# Reshaping a Helical Minibinder on a Response Regulator

The target is a response regulator from Verrucomicrobiota, and the sequence shown may be only one domain of it. Response regulators are signalling proteins, typically switched by phosphorylation of an aspartate. Every structure and every binding effect described here is computed, not measured at the bench.

Target sequence: MANLVIAEDAPHMLRLLEMTLRKKGHRWTSVRSGDAALAAIKKLKPDAAILDIMMPGMDGLAVLGELKKDPTTEQTPVIILTALGHSITQQQAISSGAAAFLTKPFSPISLLKIIDEIIPPSE

Starting binder, 65 residues: MRRLKRLARREIERFLDKDGPVSQLEQRLFFQALFFYDAVEAGASRRTIRRLRRAFLRAYRALYR

Predicted starting complex, target first:
Amino acid sequence: MANLVIAEDAPHMLRLLEMTLRKKGHRWTSVRSGDAALAAIKKLKPDAAILDIMMPGMDGLAVLGELKKDPTTEQTPVIILTALGHSITQQQAISSGAAAFLTKPFSPISLLKIIDEIIPPSE
Amino acid sequence: MRRLKRLARREIERFLDKDGPVSQLEQRLFFQALFFYDAVEAGASRRTIRRLRRAFLRAYRALYR
Repeated sequence: MANLVIAEDAPHMLRLLEMTLRKKGHRWTSVRSGDAALAAIKKLKPDAAILDIMMPGMDGLAVLGELKKDPTTEQTPVIILTALGHSITQQQAISSGAAAFLTKPFSPISLLKIIDEIIPPSE
Repeated sequence: MRRLKRLARREIERFLDKDGPVSQLEQRLFFQALFFYDAVEAGASRRTIRRLRRAFLRAYRALYR
């Protein structure tokens, strides 16, 4: 079980993410803008964050950049989500410090596996 | 309609258990099943349910035919 922040402004995609996380018993806080995502991650210090690139205002890559500038959040692993055909590439996401990059449509089981891989075991 | 609601729930669960590559058709079916299922659960109008049932069945046939 992990605590996550998920940022997605499309309600149906947010519902899919929530249903996916619920299958593994994860807990989450959901937000619908980049500014809210940044604030939530700083406040809650989640085990990981899932950020859609396409959000109103501050996009997911900009949020990632801000998280990596702040020593208190720079270690938070971030999964970047994007739609097929978006100009933002895996290279840009990884160069910005993302722990993983995933295109839509995605497999819910694949997302859960990525979360397991990027969240360190409690030792 | 209980049978179609049950079919929609099955398609929702099948997608949530999907590993590996996912097609646009599979994702569309998931969302149309979810929209239909939710509308029935919420007691939406008959017109809304009929529209969503039609969209769900169209997505279902596109994937399995």

The site on the target combines a helical stretch from His12 to Lys23, the strand residue Lys104, the loop residues Leu84 and Pro105 to Ser107, and a second helical stretch from Pro108 to Lys113. It offers greasy surface, notably Leu16, Met19, Pro105 and Phe106, alongside the positive charges of Arg15, Lys23 and Lys113. The binder meets it with the end of its helix 1, the loop that follows, and helix 2. Each round below tests a change against the parent, meaning the best design so far.

## p.Gln24Leu/p.Asp38Glu

This round changes two helix 2 positions of the binder, and predicted affinity stays about level. Gln24 rests against target Pro105, and so does Leu24. Asp38 forms a salt bridge with target Arg15, which Glu38 keeps. Binder Leu34 loses its packing on Arg15, at no visible cost. Both replacements preserve the original contacts, which probably explains the small effect. The parent stays as it is.

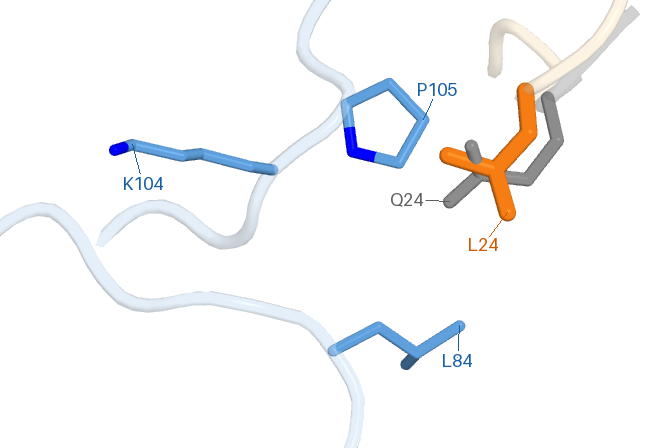
Close-up of p.Gln24Leu, with the old side chain gray, the new one orange, and target residues Leu84, Lys104 and Pro105 blue. The close-ups each come from a single predicted structure, whose polar contacts are dashed; some don't hold up in repeat predictions, and the text doesn't count them.

## p.Asp19Glu/p.Gly20Met

Changing these two neighbours in the binder's loop is predicted to impair binding severely. In the parent, Asp19 touches target Ile109, hydrogen-bonds to Ser110 and pairs with Lys113, while Gly20 only grazes Ser107 and Ser110. With both changes, the model no longer commits to a binding arrangement. A large methionine replacing glycine may crowd the loop, but the pair cannot be untangled. Neither change is kept.

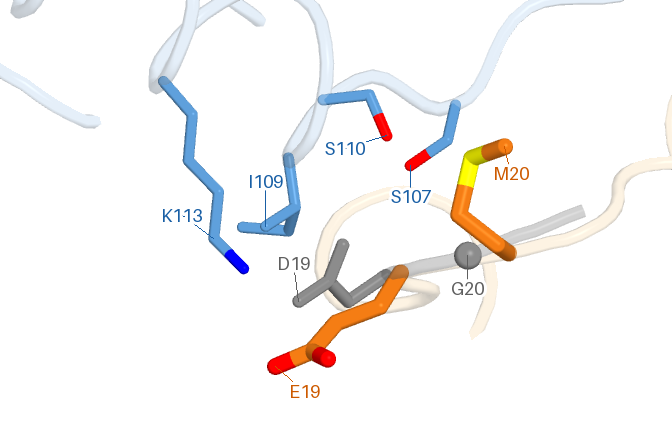
Close-up of p.Asp19Glu/p.Gly20Met near target residues Ser107, Ile109, Ser110 and Lys113.

## p.Phe31Tyr/p.Leu34Ile

This helix 2 pair underperforms the parent by a wide margin in silico. Phe31 lies against target His12, Met13 and Leu16, and Leu34 against Arg15 and Met19. The variant yields no reliable pose, so there are no new contacts to compare. Tyrosine's added hydroxyl may sit poorly among greasy neighbours, though isoleucine could equally be responsible. The parent is unchanged.

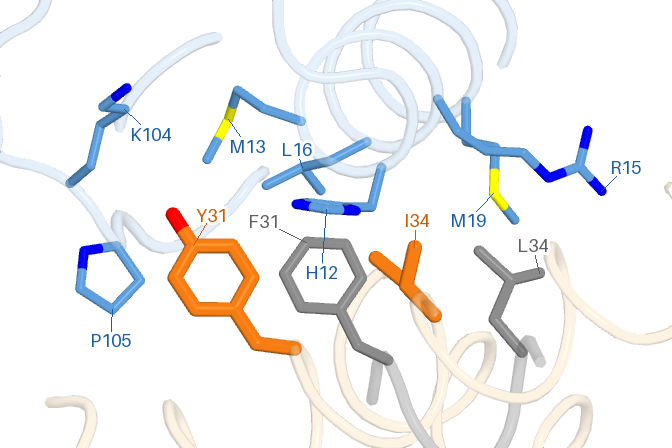
Close-up of p.Phe31Tyr/p.Leu34Ile with target residues His12, Met13, Arg15, Leu16, Met19, Lys104 and Pro105.

## p.Leu34Tyr

Here Leu34 in helix 2 changes alone, and the modelled interaction gets much weaker. The leucine had been packing on target Arg15 and Met19; with Tyr34, the prediction loses its grip on how the two proteins fit together. Tyrosine is larger and more polar than leucine, so lack of room is a plausible reason. Leu34 remains in the parent.

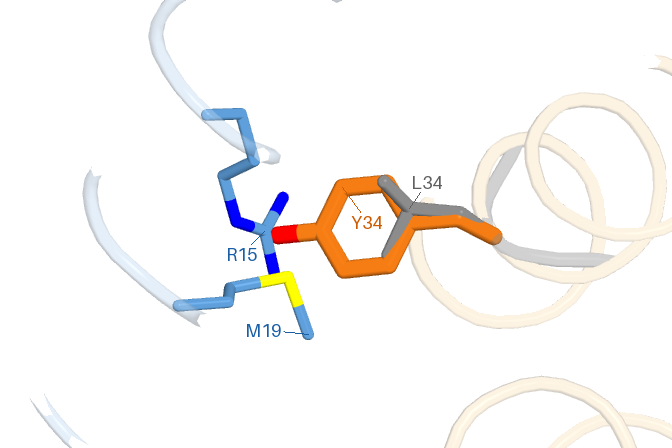
Close-up of p.Leu34Tyr, laid onto the earlier design's pose, with target residues Arg15 and Met19.

## p.Lys18Leu/p.Gln27Trp

One change in the loop and one in helix 2 together are predicted to improve binding. Gln27 touches only target Pro105, whereas Trp27 reaches Met13, Leu16, Lys104, Pro105 and Phe106. Leu18 keeps the backbone hydrogen bonds that Lys18 made, to Ser107 and to the backbone of Ile109. Asp19 loses its hydrogen bond to Ser110. The broad aromatic surface of tryptophan likely helps, but the two changes were not tested apart. Both carry forward into a new parent.

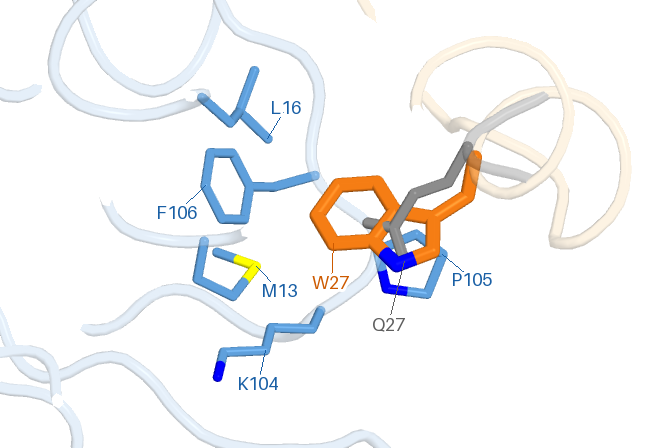
Close-up of p.Gln27Trp with target residues Met13, Leu16, Lys104, Pro105 and Phe106.

## p.Phe30Val

Shrinking this helix 2 residue is predicted to weaken binding. In the new parent, Phe30 packs on target Leu16; Val30 merely brushes it. Binder Ile12 picks up a contact with target Met19, while Leu18 loses its hydrogen bond with the Ile109 backbone. The smaller side chain probably leaves greasy surface poorly covered. Phe30 stays.

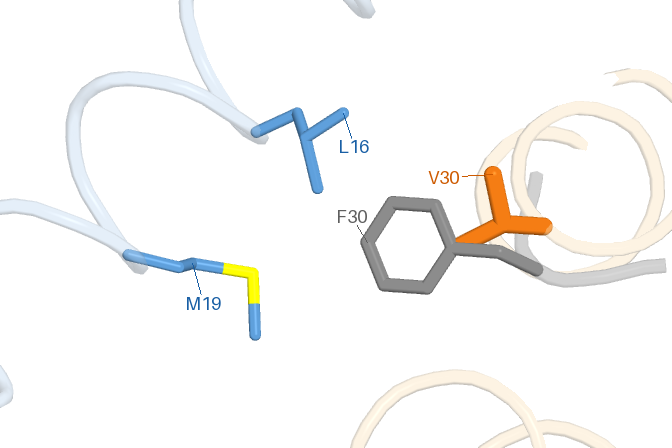
Close-up of p.Phe30Val with target residues Leu16 and Met19.

## p.Asp17Asn

At the end of helix 1, this change leaves predicted affinity essentially where it was. Asp17 forms a salt bridge with target Lys23, and Asn17 replaces it with a hydrogen bond. The Leu18 bond to the Ile109 backbone disappears here too, without a clear penalty. A polar partner for the lysine may be enough, even without a charge. The parent keeps Asp17.

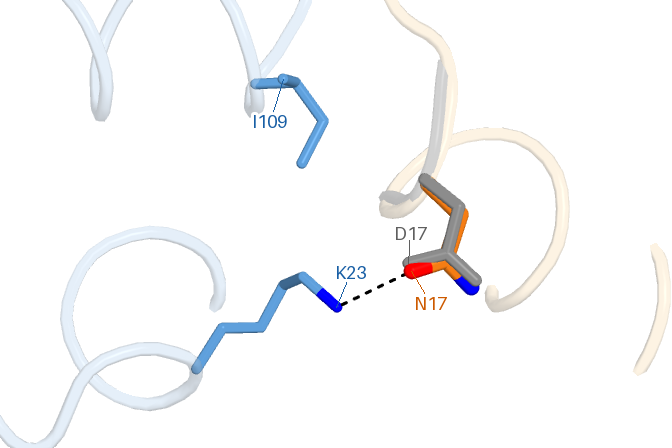
Close-up of p.Asp17Asn with target residues Lys23 and Ile109.

## p.Leu16Arg/p.Asp17Tyr

These adjacent helix 1 changes cause a large predicted loss of affinity. Leu16 of the binder packs on target Met19, Lys23 and Pro108, and Asp17 pairs with Lys23. No dependable pose emerges for the variant. Arginine brings a positive charge close to Lys23 just as the aspartate's negative charge vanishes, so repulsion is a reasonable suspicion, with blame shared between the two. Neither is adopted.

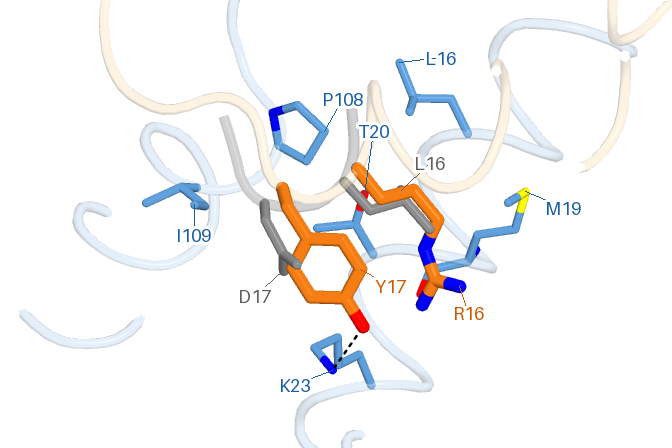
Close-up of p.Leu16Arg/p.Asp17Tyr with target residues Leu16, Met19, Thr20, Lys23, Pro108 and Ile109.

## p.Asp17Val

Putting valine at this helix 1 position is predicted to impair binding. The salt bridge to target Lys23 goes, and Val17 just skims Lys23 and Ile109. Leu18 again loses its bond with the Ile109 backbone, but the asparagine variant lost that as well and held level. The more telling difference is probably that valine's side chain offers the lysine neither charge nor hydrogen bond. Asp17 remains.

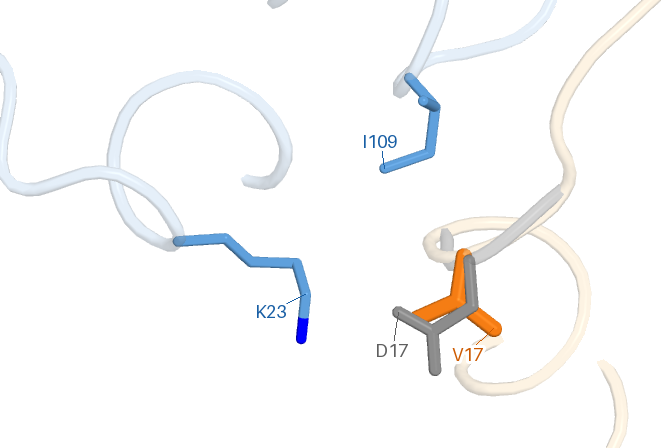
Close-up of p.Asp17Val with target residues Lys23 and Ile109.

## p.Asp38Thr

Far along helix 2, this change makes little difference to the modelled interaction. Asp38 holds a salt bridge with target Arg15, while Thr38 has only slight contact with it. Losing a charge pair might be expected to hurt, yet the prediction hardly moves, which suggests that this one contributes little. The parent is retained.

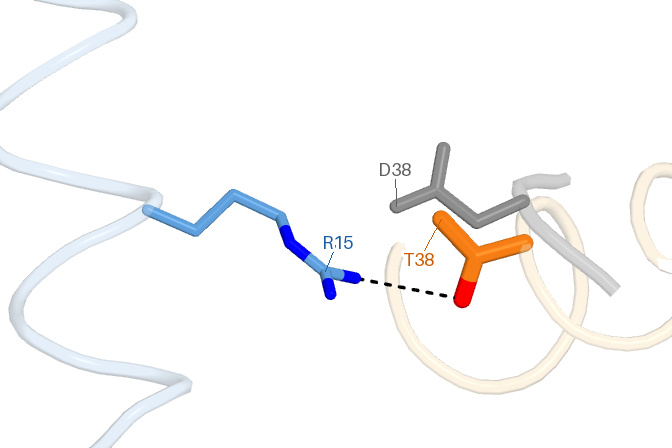
Close-up of p.Asp38Thr with target residue Arg15.

## p.Leu16Ile/p.Ser23Asn

With one change in helix 1 and one in the loop, the variant falls far behind the parent in silico. Binder Leu16 covers target Met19, Lys23 and Pro108; Ser23 has only marginal contact with Pro105. The model finds no pose it can trust for the pair. Isoleucine's branched shape may fit less well than leucine's, but the asparagine could also contribute. Both are dropped.

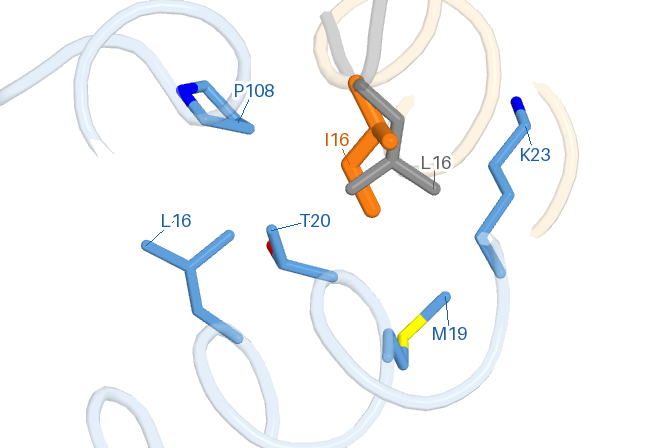
Close-up of p.Leu16Ile with target residues Leu16, Met19, Thr20, Lys23 and Pro108.

## p.Val22Ser

This single loop change is predicted to weaken binding drastically. Val22 nestles against target Pro105, Phe106 and Ser107, but with Ser22 the predicted complex loses its definition. Serine is smaller and polar, so it probably gives up greasy contact that the loop depends on. Val22 is kept.

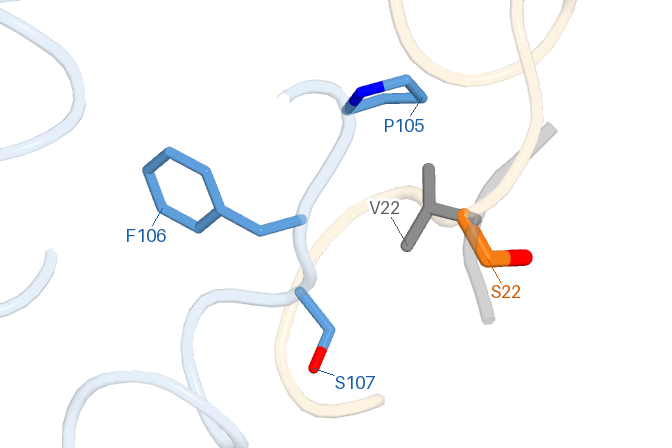
Close-up of p.Val22Ser, laid onto the earlier design's pose, with target residues Pro105, Phe106 and Ser107.

## p.Asp19Lys

Reversing the charge at this loop position lowers predicted affinity. Asp19 touches target Ile109 and forms a salt bridge with Lys113; Lys19 finds no lasting partner on the target. Both Leu18 backbone hydrogen bonds, to Ser107 and Ile109, are lost as well. Like charges repel, so a lysine facing Lys113 is a likely source of trouble. The parent keeps its aspartate.

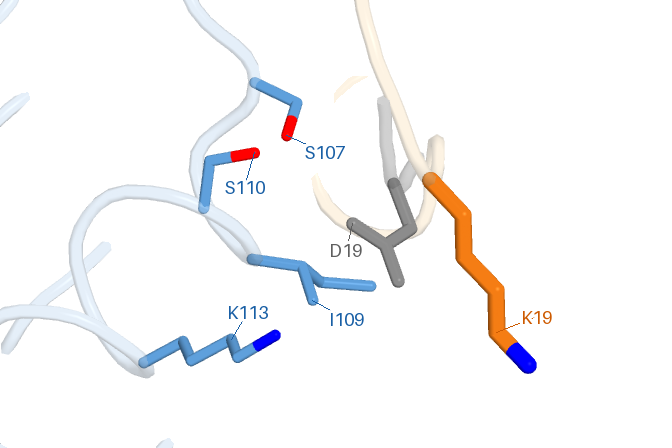
Close-up of p.Asp19Lys with target residues Ser107, Ile109, Ser110 and Lys113.

## p.Phe15Leu/p.Asp19Glu

Combining a helix 1 change with a loop change is predicted to impair binding greatly. Phe15 packs on target Leu16 and Pro108, but Leu15 keeps only Pro108. Glu19 loses the Lys113 salt bridge and scarcely meets Ile109, even though its charge matches that of aspartate. Both Leu18 backbone bonds go too. The smaller residue at 15 and the longer one at 19 may each disturb the fit; their shares are unknown. The parent stands.

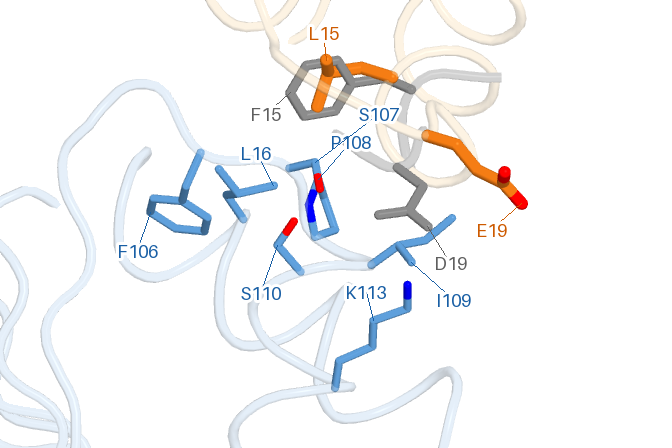
Close-up of p.Phe15Leu/p.Asp19Glu with target residues Leu16, Phe106, Ser107, Pro108, Ile109, Ser110 and Lys113.

## p.Asp17Tyr/p.Leu34Val

This pair, split between helices 1 and 2, underperforms the parent in silico. Tyr17 gives up the salt bridge with target Lys23 and only grazes Lys23 and Ile109. Val34 makes faint contact with Arg15 and Met19, where Leu34 packs on Arg15. The Leu18 bond to the Ile109 backbone is missing. Lost charge pairing and reduced bulk could both matter. Neither change moves forward.

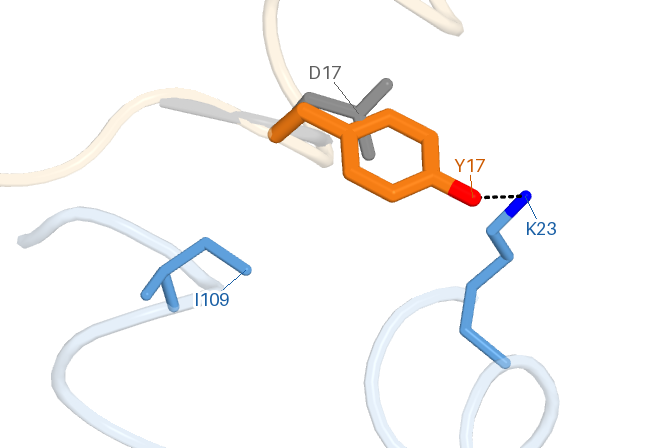
Close-up of p.Asp17Tyr with target residues Lys23 and Ile109.

## p.Leu16Ile/p.Leu18Ala

Trimming the loop residue while reshaping its helix 1 neighbour is predicted to weaken binding. Ile16 keeps target Met19 and Lys23 but loses Pro108. Ala18 makes neither backbone hydrogen bond and only skirts Ile109. Phe30 gains Met19 and Leu34 gains His12, evidently without making up the difference. The lost contacts fit the result, though they cannot be credited to one change. The parent is untouched.

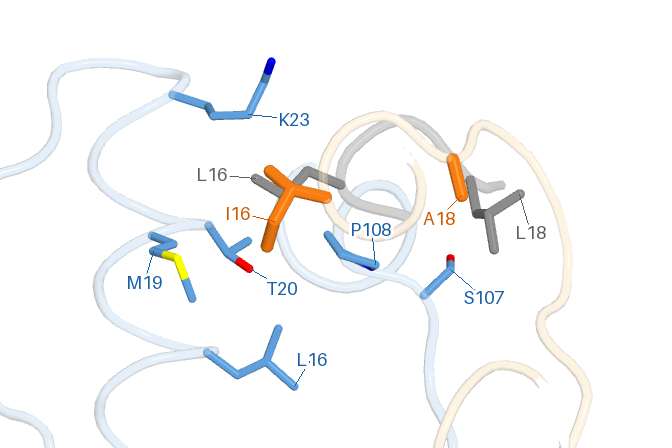
Close-up of p.Leu16Ile/p.Leu18Ala with target residues Leu16, Met19, Thr20, Lys23, Ser107 and Pro108.

## p.Leu16Pro

Proline at this helix 1 position brings a steep predicted drop in affinity. The leucine's contacts with target Met19, Lys23 and Pro108 have no trustworthy counterpart, because the pose itself becomes uncertain. Proline tends to disrupt helices, which offers a likely reason. Leu16 stays in the parent.

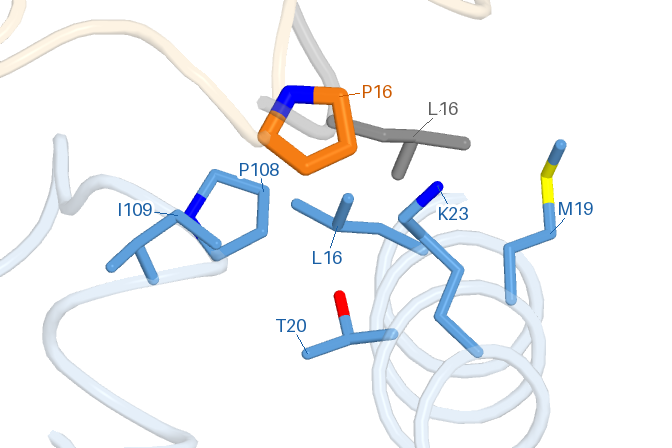
Close-up of p.Leu16Pro, laid onto the earlier design's pose, with target residues Leu16, Met19, Thr20, Lys23, Pro108 and Ile109.

## p.Asp17Glu

Lengthening the acid at the end of helix 1 leaves the modelled interaction about as strong as before. Glu17 preserves the salt bridge that Asp17 makes with target Lys23. Keeping the same charge probably accounts for the similar result. The parent retains Asp17.

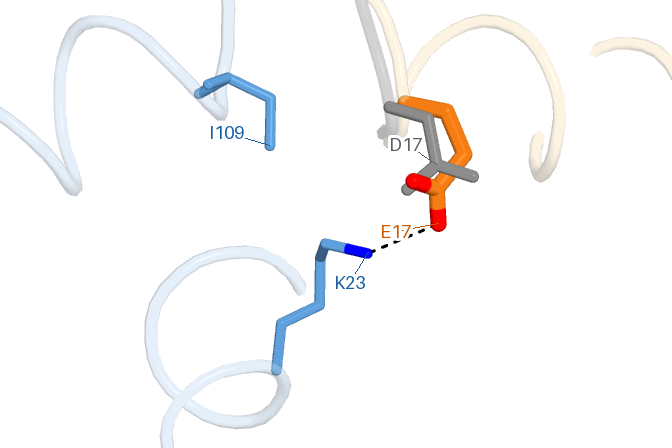
Close-up of p.Asp17Glu with target residues Lys23 and Ile109.

## p.Leu16Met

Swapping leucine for methionine in helix 1 is predicted to strengthen binding. Met16 keeps target Met19, Lys23 and Pro108 and adds Leu16 and Thr20, while binder Phe30 gains Met19. Methionine's long, flexible, greasy side chain likely helps it reach more of the surface. The change joins Leu18 and Trp27 in the new parent.

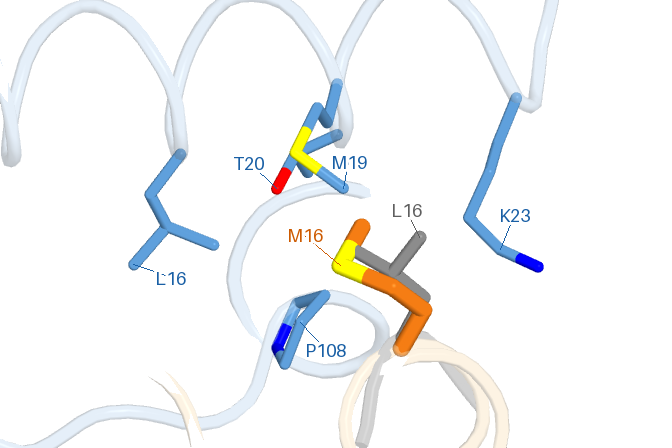
Close-up of p.Leu16Met with target residues Leu16, Met19, Thr20, Lys23 and Pro108.

## The final design

The last parent is the best design overall, and it far outperforms the starting binder in silico. It carries p.Leu16Met/p.Lys18Leu/p.Gln27Trp.

Final binder: MRRLKRLARREIERFMDLDGPVSQLEWRLFFQALFFYDAVEAGASRRTIRRLRRAFLRAYRALYR

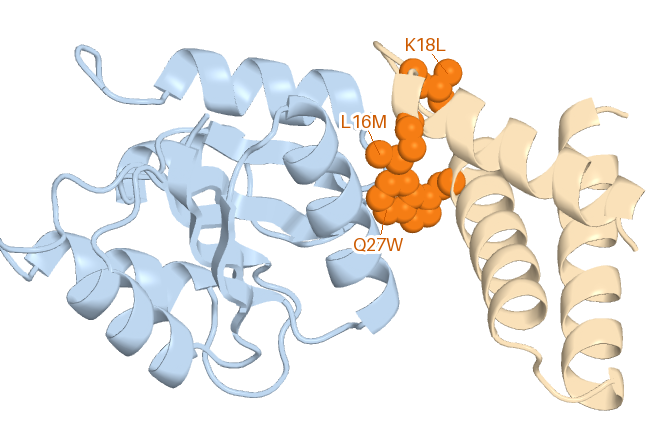
The whole final complex, with the target pale blue, the binder pale orange, and the side chains that differ from the start shown as orange spheres.

## What this target wants from a binder

The predictions favor a greasy core that fits closely. At binder position 16, a long, unbranched methionine does best; proline fails there alone, while isoleucine and arginine fare poorly only in combinations. Position 30 favors phenylalanine over valine, position 34 leucine over tyrosine, and position 22 valine over serine. Phe15 and Phe31 also look worth keeping, although their replacements were tested only alongside other changes. Tryptophan at 27 gains broad contact, but shares its credit with Leu18, whose backbone bonds the loop.

Charge needs more selective attention. Position 17 favors a side chain that can bond to target Lys23: aspartate, glutamate and asparagine perform alike, and valine does worse. Position 19 favors aspartate near Lys113; lysine is best avoided, and glutamate appears only in unsuccessful pairs. Position 38 is more forgiving, since losing its salt bridge to Arg15 costs little. Position 24 also seems tolerant, on the evidence of one paired change.

The broader lesson is to fill the greasy surface without overcrowding it, keep the loop's shape and backbone bonds, and avoid placing positive charge beside the target's lysines.